Biochemist: The target is a DUF6968 family protein from Burkholderiales: MPRTALRRIIAKRTYDLAAESGTGSRPVTLAISEPQREPGSGSYRCFYRIAGLQYPVLRYAAGADAVQALLLATVNAASLLYTSDEWKQGRLTQHGSRNLDLPAISRVFGEAVPDKTLELVV

The starting nanobody is: EVQLVESGGGLVQPGGSLRLSCTASGMNFLIDAMGWYRQAPGNQRELAATIESVMYTIYADSVKGRFTISRDKNTVYLQMNSLKPEDTAVYYCHLGKQGIYGSSEDYWGQGTQVTVSS

Modelled complex:
């Protein structure tokens, strides 16, 4: 098991997930951990956790330095949320908007990576 | 479902070049690792080159400067130049896929023989 208790959370955000019945909502949280250098490889890893969807998510992005790992973790979290069934159903929002205020892959890499990556199933 | 389709390989003289390719279905090229491992007879399978995330490349010391890994989305290429007899091995395409619970799964191609000899 990864030792996630040793990975300090440096950023959190909460989204609203409407019930399928249409009454009430519950939180979906995105937590991003401090990027850390992996011993032996020299790469950095930035873990992120999403709670409140049907399944909990714990993943990381790798990068050549902490900035790259953090950026990629944020972009990958956005991809996961925007391809979730909850978002496609219109139930996942931030302050009533389906815009989750996270960077799109195309904006981060310009036109180097197509927007179709937002449709990936995670 | 994950599927890996490999091509390339063969017999080449020392100093020659070969190019391997592998296409993976069912991967997320933003986070999954993809690359090549090799196994010579009597040895353990070892990393040759891999790409993590979008562009972070990792090479074994024994191939640095001679092998170049590159990617076009879900297809990864290994350009092998200045080949030596010690590069003789079965080369396996590898996909290191991240699960949603912090787990990882390894998927392997069938392997392609690379033989460097006069």
């Amino acid at each position: 098991m990864p030792r996630t208790a040793l990975r300090r959370i440096i950023a959190k955000r909460t989204y609203d997930l409407a019930a399928e019945s249409g009454t009430g909502s519950r939180p979906v949280t995105l937590a991003i951990s401090e990027p850390q250098r992996e011993p032996g490889s020299g790469s950095y890893r930035c873990f992120y956790r999403i709670a409140g969807l049907q399944y909990p998510v714990l993943r990381y992005a790798a990068g050549a330095d902490a900035v790259q790992a953090l950026l990629l973790a944020t972009v990958n979290a956005a991809s996961l949320l925007y391809t979730s069934d909850e978002w496609k159903q219109g139930r996942l929002t931030q302050h009533g908007s389906r815009n989750l205020d996270l960077p799109a892959i195309s904006r981060v890499f310009g036109e180097a990576v197509p927007d179709k990556t937002l449709e990936l199933v995670v | 479902e994950v599927q890996l389709v490999e091509s390339g390989g063969g017999l080449v003289q020392p100093g020659g070049s070969l190019r391997l390719s592998c296409t993976a279905s069912g991967m997320n090229f933003l986070i999954d690792a993809m690359g090549w491992y090799r196994q010579a007879p009597g040895n353990q399978r070892e990393l040759a080159a891999t790409i993590e995330s979008v562009m972070y490349t990792i090479y074994a010391d024994s191939v640095k400067g001679r092998f170049t890994i590159s990617r076009d989305k879900n297809t990864v290429y290994l350009q092998m130049n200045s080949l030596k007899p010690e590069d003789t091995a079965v080369y396996y395409c590898h996909l290191g896929k991240q699960g949603i619970y912090g787990s990882s799964e390894d998927y392997w191609g069938q392997g392609t023989q690379v033989t460097v000899s006069s």

How does it sit?

Structural biologist: All structures and binding outcomes here are computed, not measured. Numbering is sequential along each chain, and residues are the nanobody's unless called the target's. CDR3 hydrogen-bonds along the target strand from Leu58 to Tyr60. CDR2 covers target Ala62 to Ala64, Ser43 and Phe109, while CDR1 reaches target Arg59, Asn76, Val113 and Thr117.

Biochemist: Ser53 hydrogen-bonds to the backbone of target Ala62. Is S53E affinity-enhancing, affinity-reducing or neutral?

Structural biologist: Affinity-reducing, by prediction, so serine stays. No reliable pose emerges; glutamate may be too long to sit against that backbone.

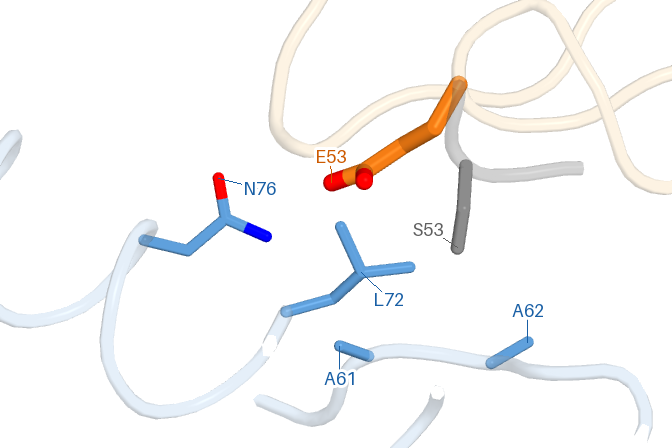
S53E overlaid on the earlier pose near target Ala62 and Asn76, with the old side chain gray, the new orange and target residues blue. The close-ups each come from a single predicted structure, whose polar contacts are dashed; the text goes by what most predictions agree on, which may be fewer bonds.

Biochemist: Tyr101 in CDR3 grazes target Pro56 and Leu58. How would you characterise Y101D?

Structural biologist: Improved predicted binding, making this the best design so far. Aspartate only brushes target Leu58, but Ser53 gains packing on target Ala62, and Tyr56 a hydrogen bond to target Ser43. The benefit may be indirect.

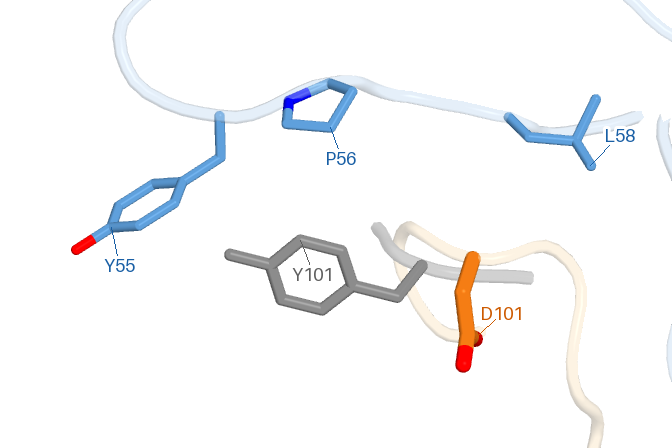
Y101D beside target Tyr55, Pro56 and Leu58.

Biochemist: Besides that bond, Tyr56 lies across target Ala62 to Ala64. Gly99 skims target Leu58 and Arg59, and Gly102 pairs backbones with that leucine. Would Y56R, G99A and G102R make a stronger or weaker binder?

Structural biologist: Much weaker in the prediction, with no dependable pose. Losing the aromatic ring or crowding the strand could be responsible.

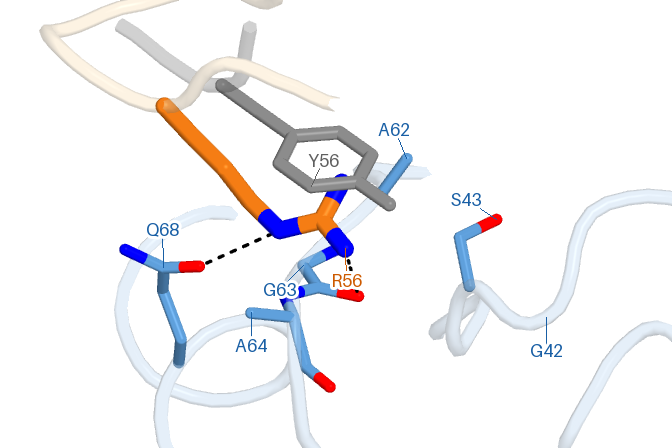
Y56R near target Ser43, Ala62, Gly63 and Ala64.

Biochemist: In CDR1, Phe29 now lacks a steady contact and Ile31 rests on target Arg59; Ser53 meets target Ala61 and Ala62. F29G, I31L and S53N would impair recognition. True?

Structural biologist: True, predicted recognition falls sharply and the placement is uncertain. The reshaped side chains may fit poorly, but their effects can't be separated.

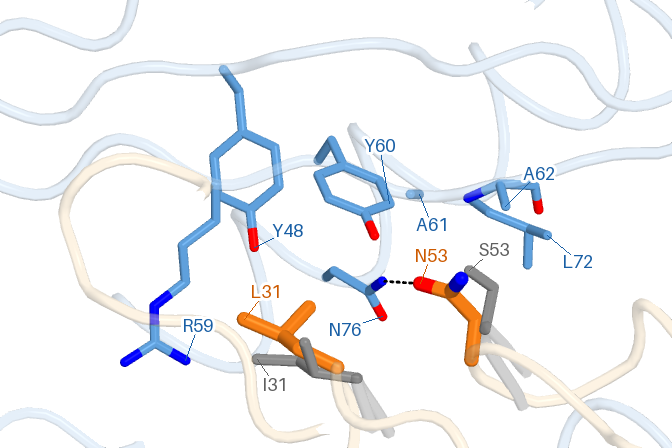
S53N and I31L near target Arg59, Ala61, Ala62 and Asn76.

Biochemist: Ile58 in CDR2 just reaches target Ser43. How would you classify I58W?

Structural biologist: Strongly affinity-reducing, as modelled, without a trustworthy pose. That faint contact doesn't explain it, though tryptophan might crowd nearby Tyr56.

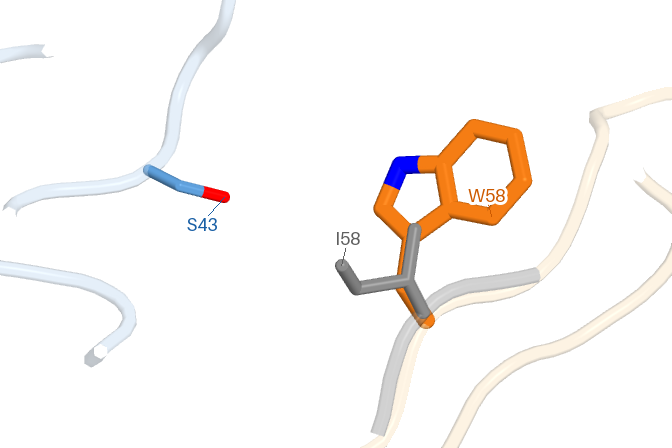
I58W overlaid on the earlier pose beside target Ser43.

Biochemist: Back to Ser53, bonded to target Ala62. Characterise the outcome of S53G.

Structural biologist: Impaired binding is predicted, and the pose is unresolved. Glycine removes the hydroxyl and may loosen the loop, so smallness alone seems insufficient.

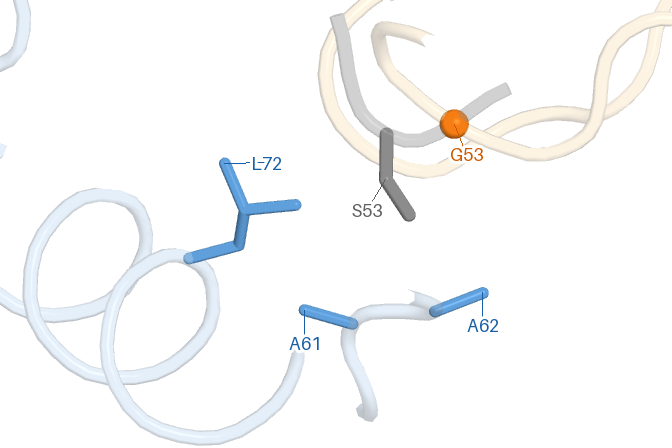
S53G beside target Ala61, Ala62 and Leu72.

Biochemist: Gln98 in CDR3 lies against target Arg59 and Tyr60, hydrogen-bonding to the latter's backbone. With Q98L, stronger or weaker?

Structural biologist: Much weaker, by prediction, with no convincing placement. Leucine is similar in size but lacks the amide, which probably anchors the loop to the strand.

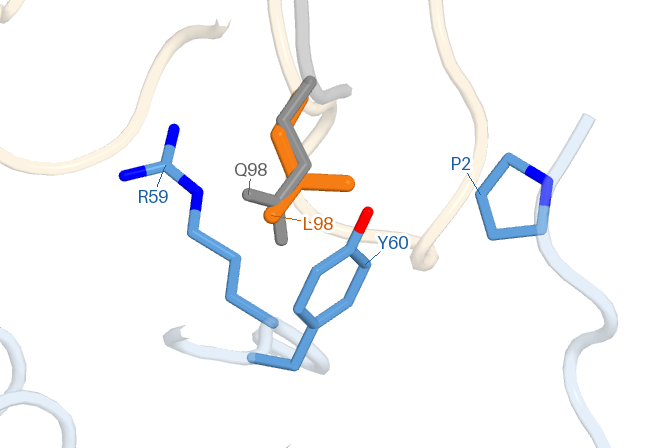
Q98L near target Pro2, Arg59 and Tyr60.

Biochemist: Asn28 grazes target Arg59, Met55 contacts target Leu72 and Phe109, and Ile100 pairs backbones with target Leu58. N28F, M55I and I100A would impair recognition. True?

Structural biologist: Not true; predicted recognition improves, and all three carry forward. Ile55 meets target Leu72 and Ile105, while Phe28 and Ala100 have no stable partners. The pose shifts: Phe29 and Ile31 reach target Leu80, Asp32 forms a salt bridge with target Arg59, and Leu30 loses its backbone bond to target Asn76. The new seating may explain the gain, which no single substitution can claim.

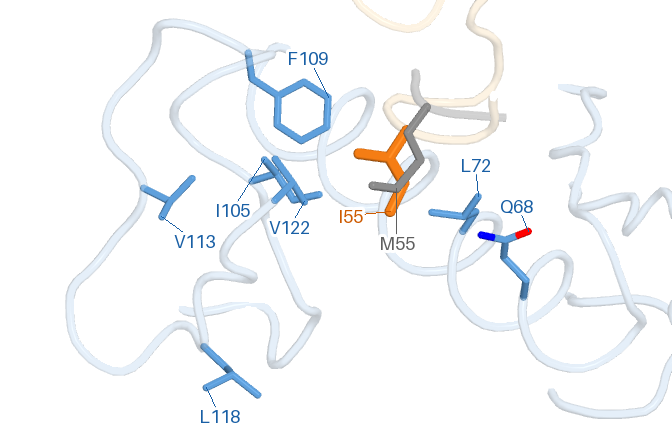
M55I among target Leu72, Ile105, Phe109 and Val122.

Biochemist: Tyr56 still bonds to target Ser43 and covers target Ala62 to Ala64. How does Y56I classify?

Structural biologist: As strongly affinity-reducing in the model, with no settled pose. A branched aliphatic side chain probably can't replace a flat ring over these small residues, and it has no hydroxyl.

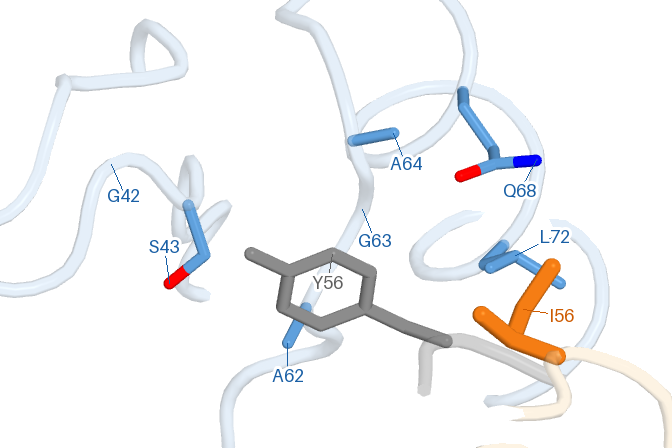
Y56I near target Ser43, Ala62, Gly63 and Ala64.

Biochemist: Phe29 touches target Leu80. Ser53 contacts target Ala61 and Leu72 and bonds to target Ala62 and Asn76, while Tyr56 sits as before. Characterise F29G, S53Q and Y56F together.

Structural biologist: Severely impaired predicted binding, with no reliable pose. Lost packing at 29, extra length at 53 or the missing hydroxyl at 56 could each contribute.

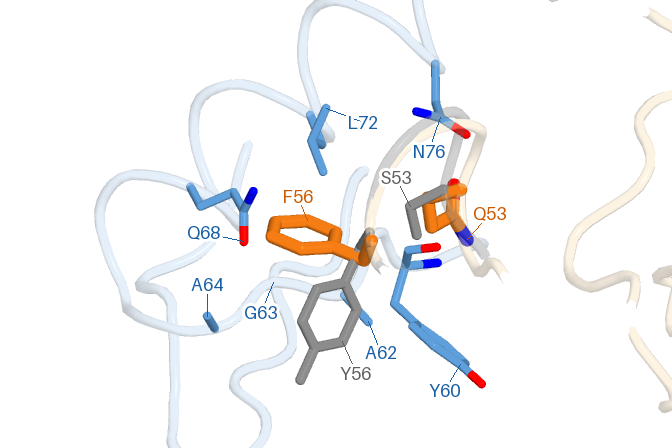
Y56F and S53Q overlaid on the earlier pose near target Ala62, Gly63 and Leu72.

Biochemist: Ile31 contacts target Arg59, Asn76 and Leu80, while Ala100 holds nothing steadily. Would I31T with A100W bind more strongly or weakly?

Structural biologist: More strongly, by prediction, giving the best design so far. Thr31 keeps only target Asn76, and Phe29 gains target Arg59. Trp100 lies against target Val57 and Leu80 and restores backbone pairing with target Leu58. Its broad ring plausibly bridges strand and helix, though threonine may also help.

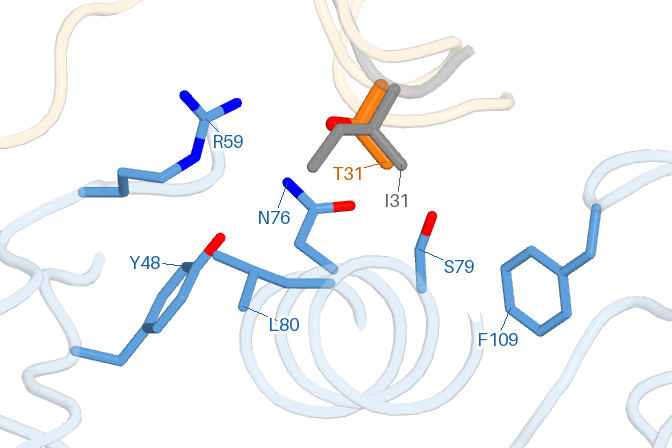
I31T among target Arg59, Asn76 and Leu80.

Biochemist: Ser53 and Tyr56 retain their hydrogen bonds to target Ala62 and Ser43, respectively. S53K with Y56G would impair recognition. True?

Structural biologist: True, modelled recognition suffers badly and no clear pose remains. Lysine may crowd a tight site, while glycine strips away the ring's packing surface.

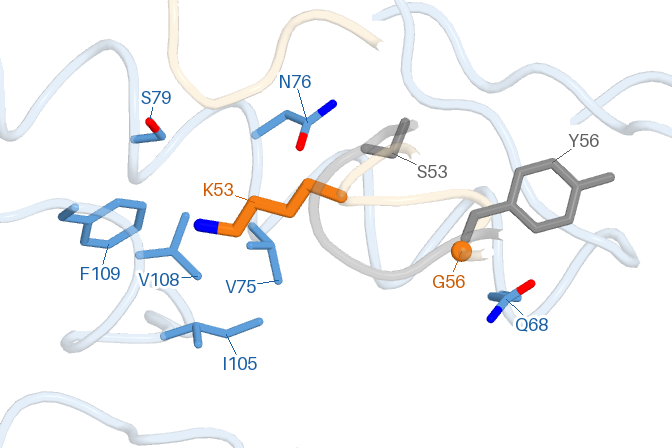
Y56G and S53K overlaid on the earlier pose near target Gln68, Asn76 and Ile105.

Biochemist: In CDR3, Asp101 brushes target Leu58 and Glu105 has no consistent partner. Classify D101L with E105T.

Structural biologist: Affinity-reducing, as computed. Leu101 only skims target Pro56 and Leu58, and Thr105 makes no lasting contact. Two negative charges go, but the contacts don't explain the decline.

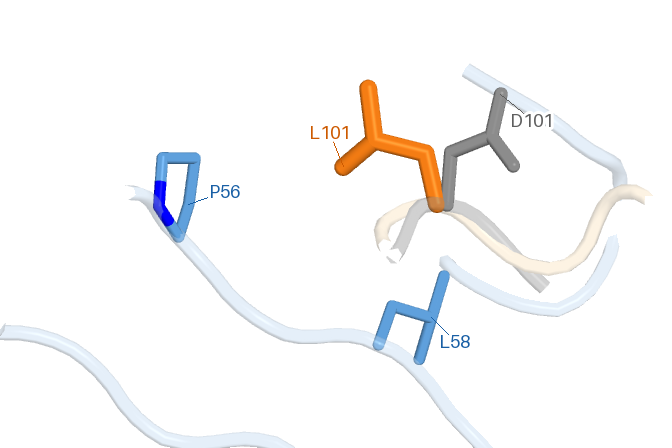
D101L beside target Pro56 and Leu58.

Biochemist: Gln98 now bonds through its backbone to target Arg59, as well as holding target Tyr60. Is Q98L stronger or weaker in this setting?

Structural biologist: Again predicted to be much weaker, with uncertain placement. The repeat suggests that the amide matters in both backgrounds.

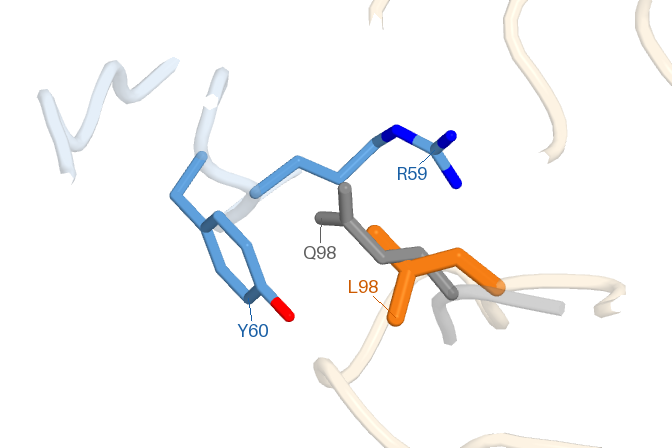
Q98L beside target Arg59 and Tyr60.

Biochemist: Tyr56 bonds to target Ser43, Ile58 grazes that serine, and Gly102 pairs with target Leu58. Y56L, I58L and G102L would impair recognition. True?

Structural biologist: True, the predicted loss is large, with no credible pose. Removing the ring may suffice, though leucine at 102 could also strain the backbone pairing.

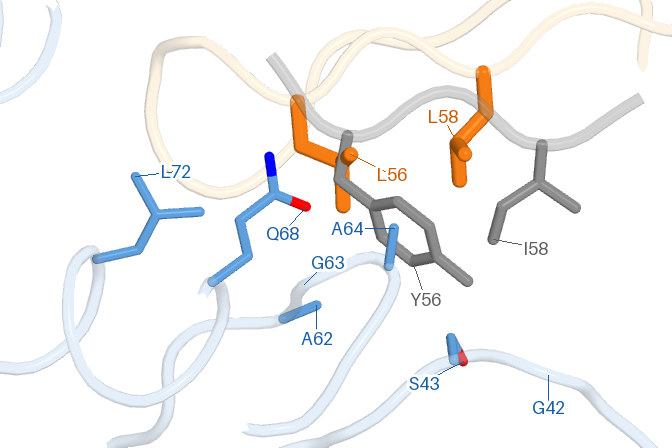
Y56L and I58L near target Ser43, Ala62 and Ala64.

Biochemist: Val54 in CDR2 rests against target Ile105 and Val108. Characterise the V54F step.

Structural biologist: Improved predicted binding, so it is kept. Phenylalanine meets the same hydrophobic pair, perhaps covering it more fully. Tyr56 gains target Gln68, and Ser53 switches its hydrogen bond from target Ala62 to target Asn76. Ser53 also leaves target Ala61, and Glu52 leaves target Ala62.

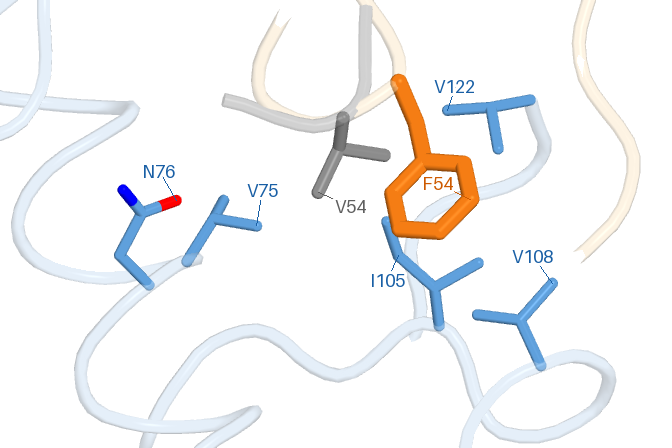
V54F near target Val75, Ile105 and Val108.

Biochemist: Which design is best overall?

Structural biologist: The one carrying N28F, I31T, V54F, M55I, I100W and Y101D. It has a confident modelled interface and is predicted to bind far better than the start: EVQLVESGGGLVQPGGSLRLSCTASGMFFLTDAMGWYRQAPGNQRELAATIESFIYTIYADSVKGRFTISRDKNTVYLQMNSLKPEDTAVYYCHLGKQGWDGSSEDYWGQGTQVTVSS

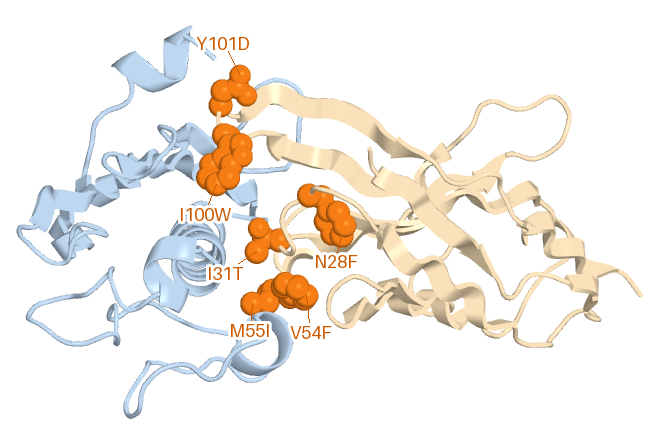
The final complex, with the target pale blue, the nanobody pale orange and substituted side chains as orange spheres.

Biochemist: So what does this target want from a binder?

Structural biologist: The predictions favor hydrogen bonds along the target strand from Leu58 to Tyr60, made by the Gln98 amide and the backbones of residues 98 to 100 and Gly102. In CDR2, they favor small, polar Ser53, and Tyr56 lying over target Ala62 to Ala64 while bonding to target Ser43.

Around these, they favor hydrophobic cover: Phe54 on target Ile105 and Val108, Ile55 on target Leu72 and Val122, and Phe29 and Trp100 on target Leu80. Asp32 and framework Asp72 form salt bridges with target Arg59 and Arg107, respectively, though neither is tested by substitution.

They argue against removing the amide at 98, replacing Tyr56, lengthening or removing the side chain at 53, and placing tryptophan at 58. Keeping Gly99 and Gly102 also looks prudent, although that evidence comes only from combined substitutions.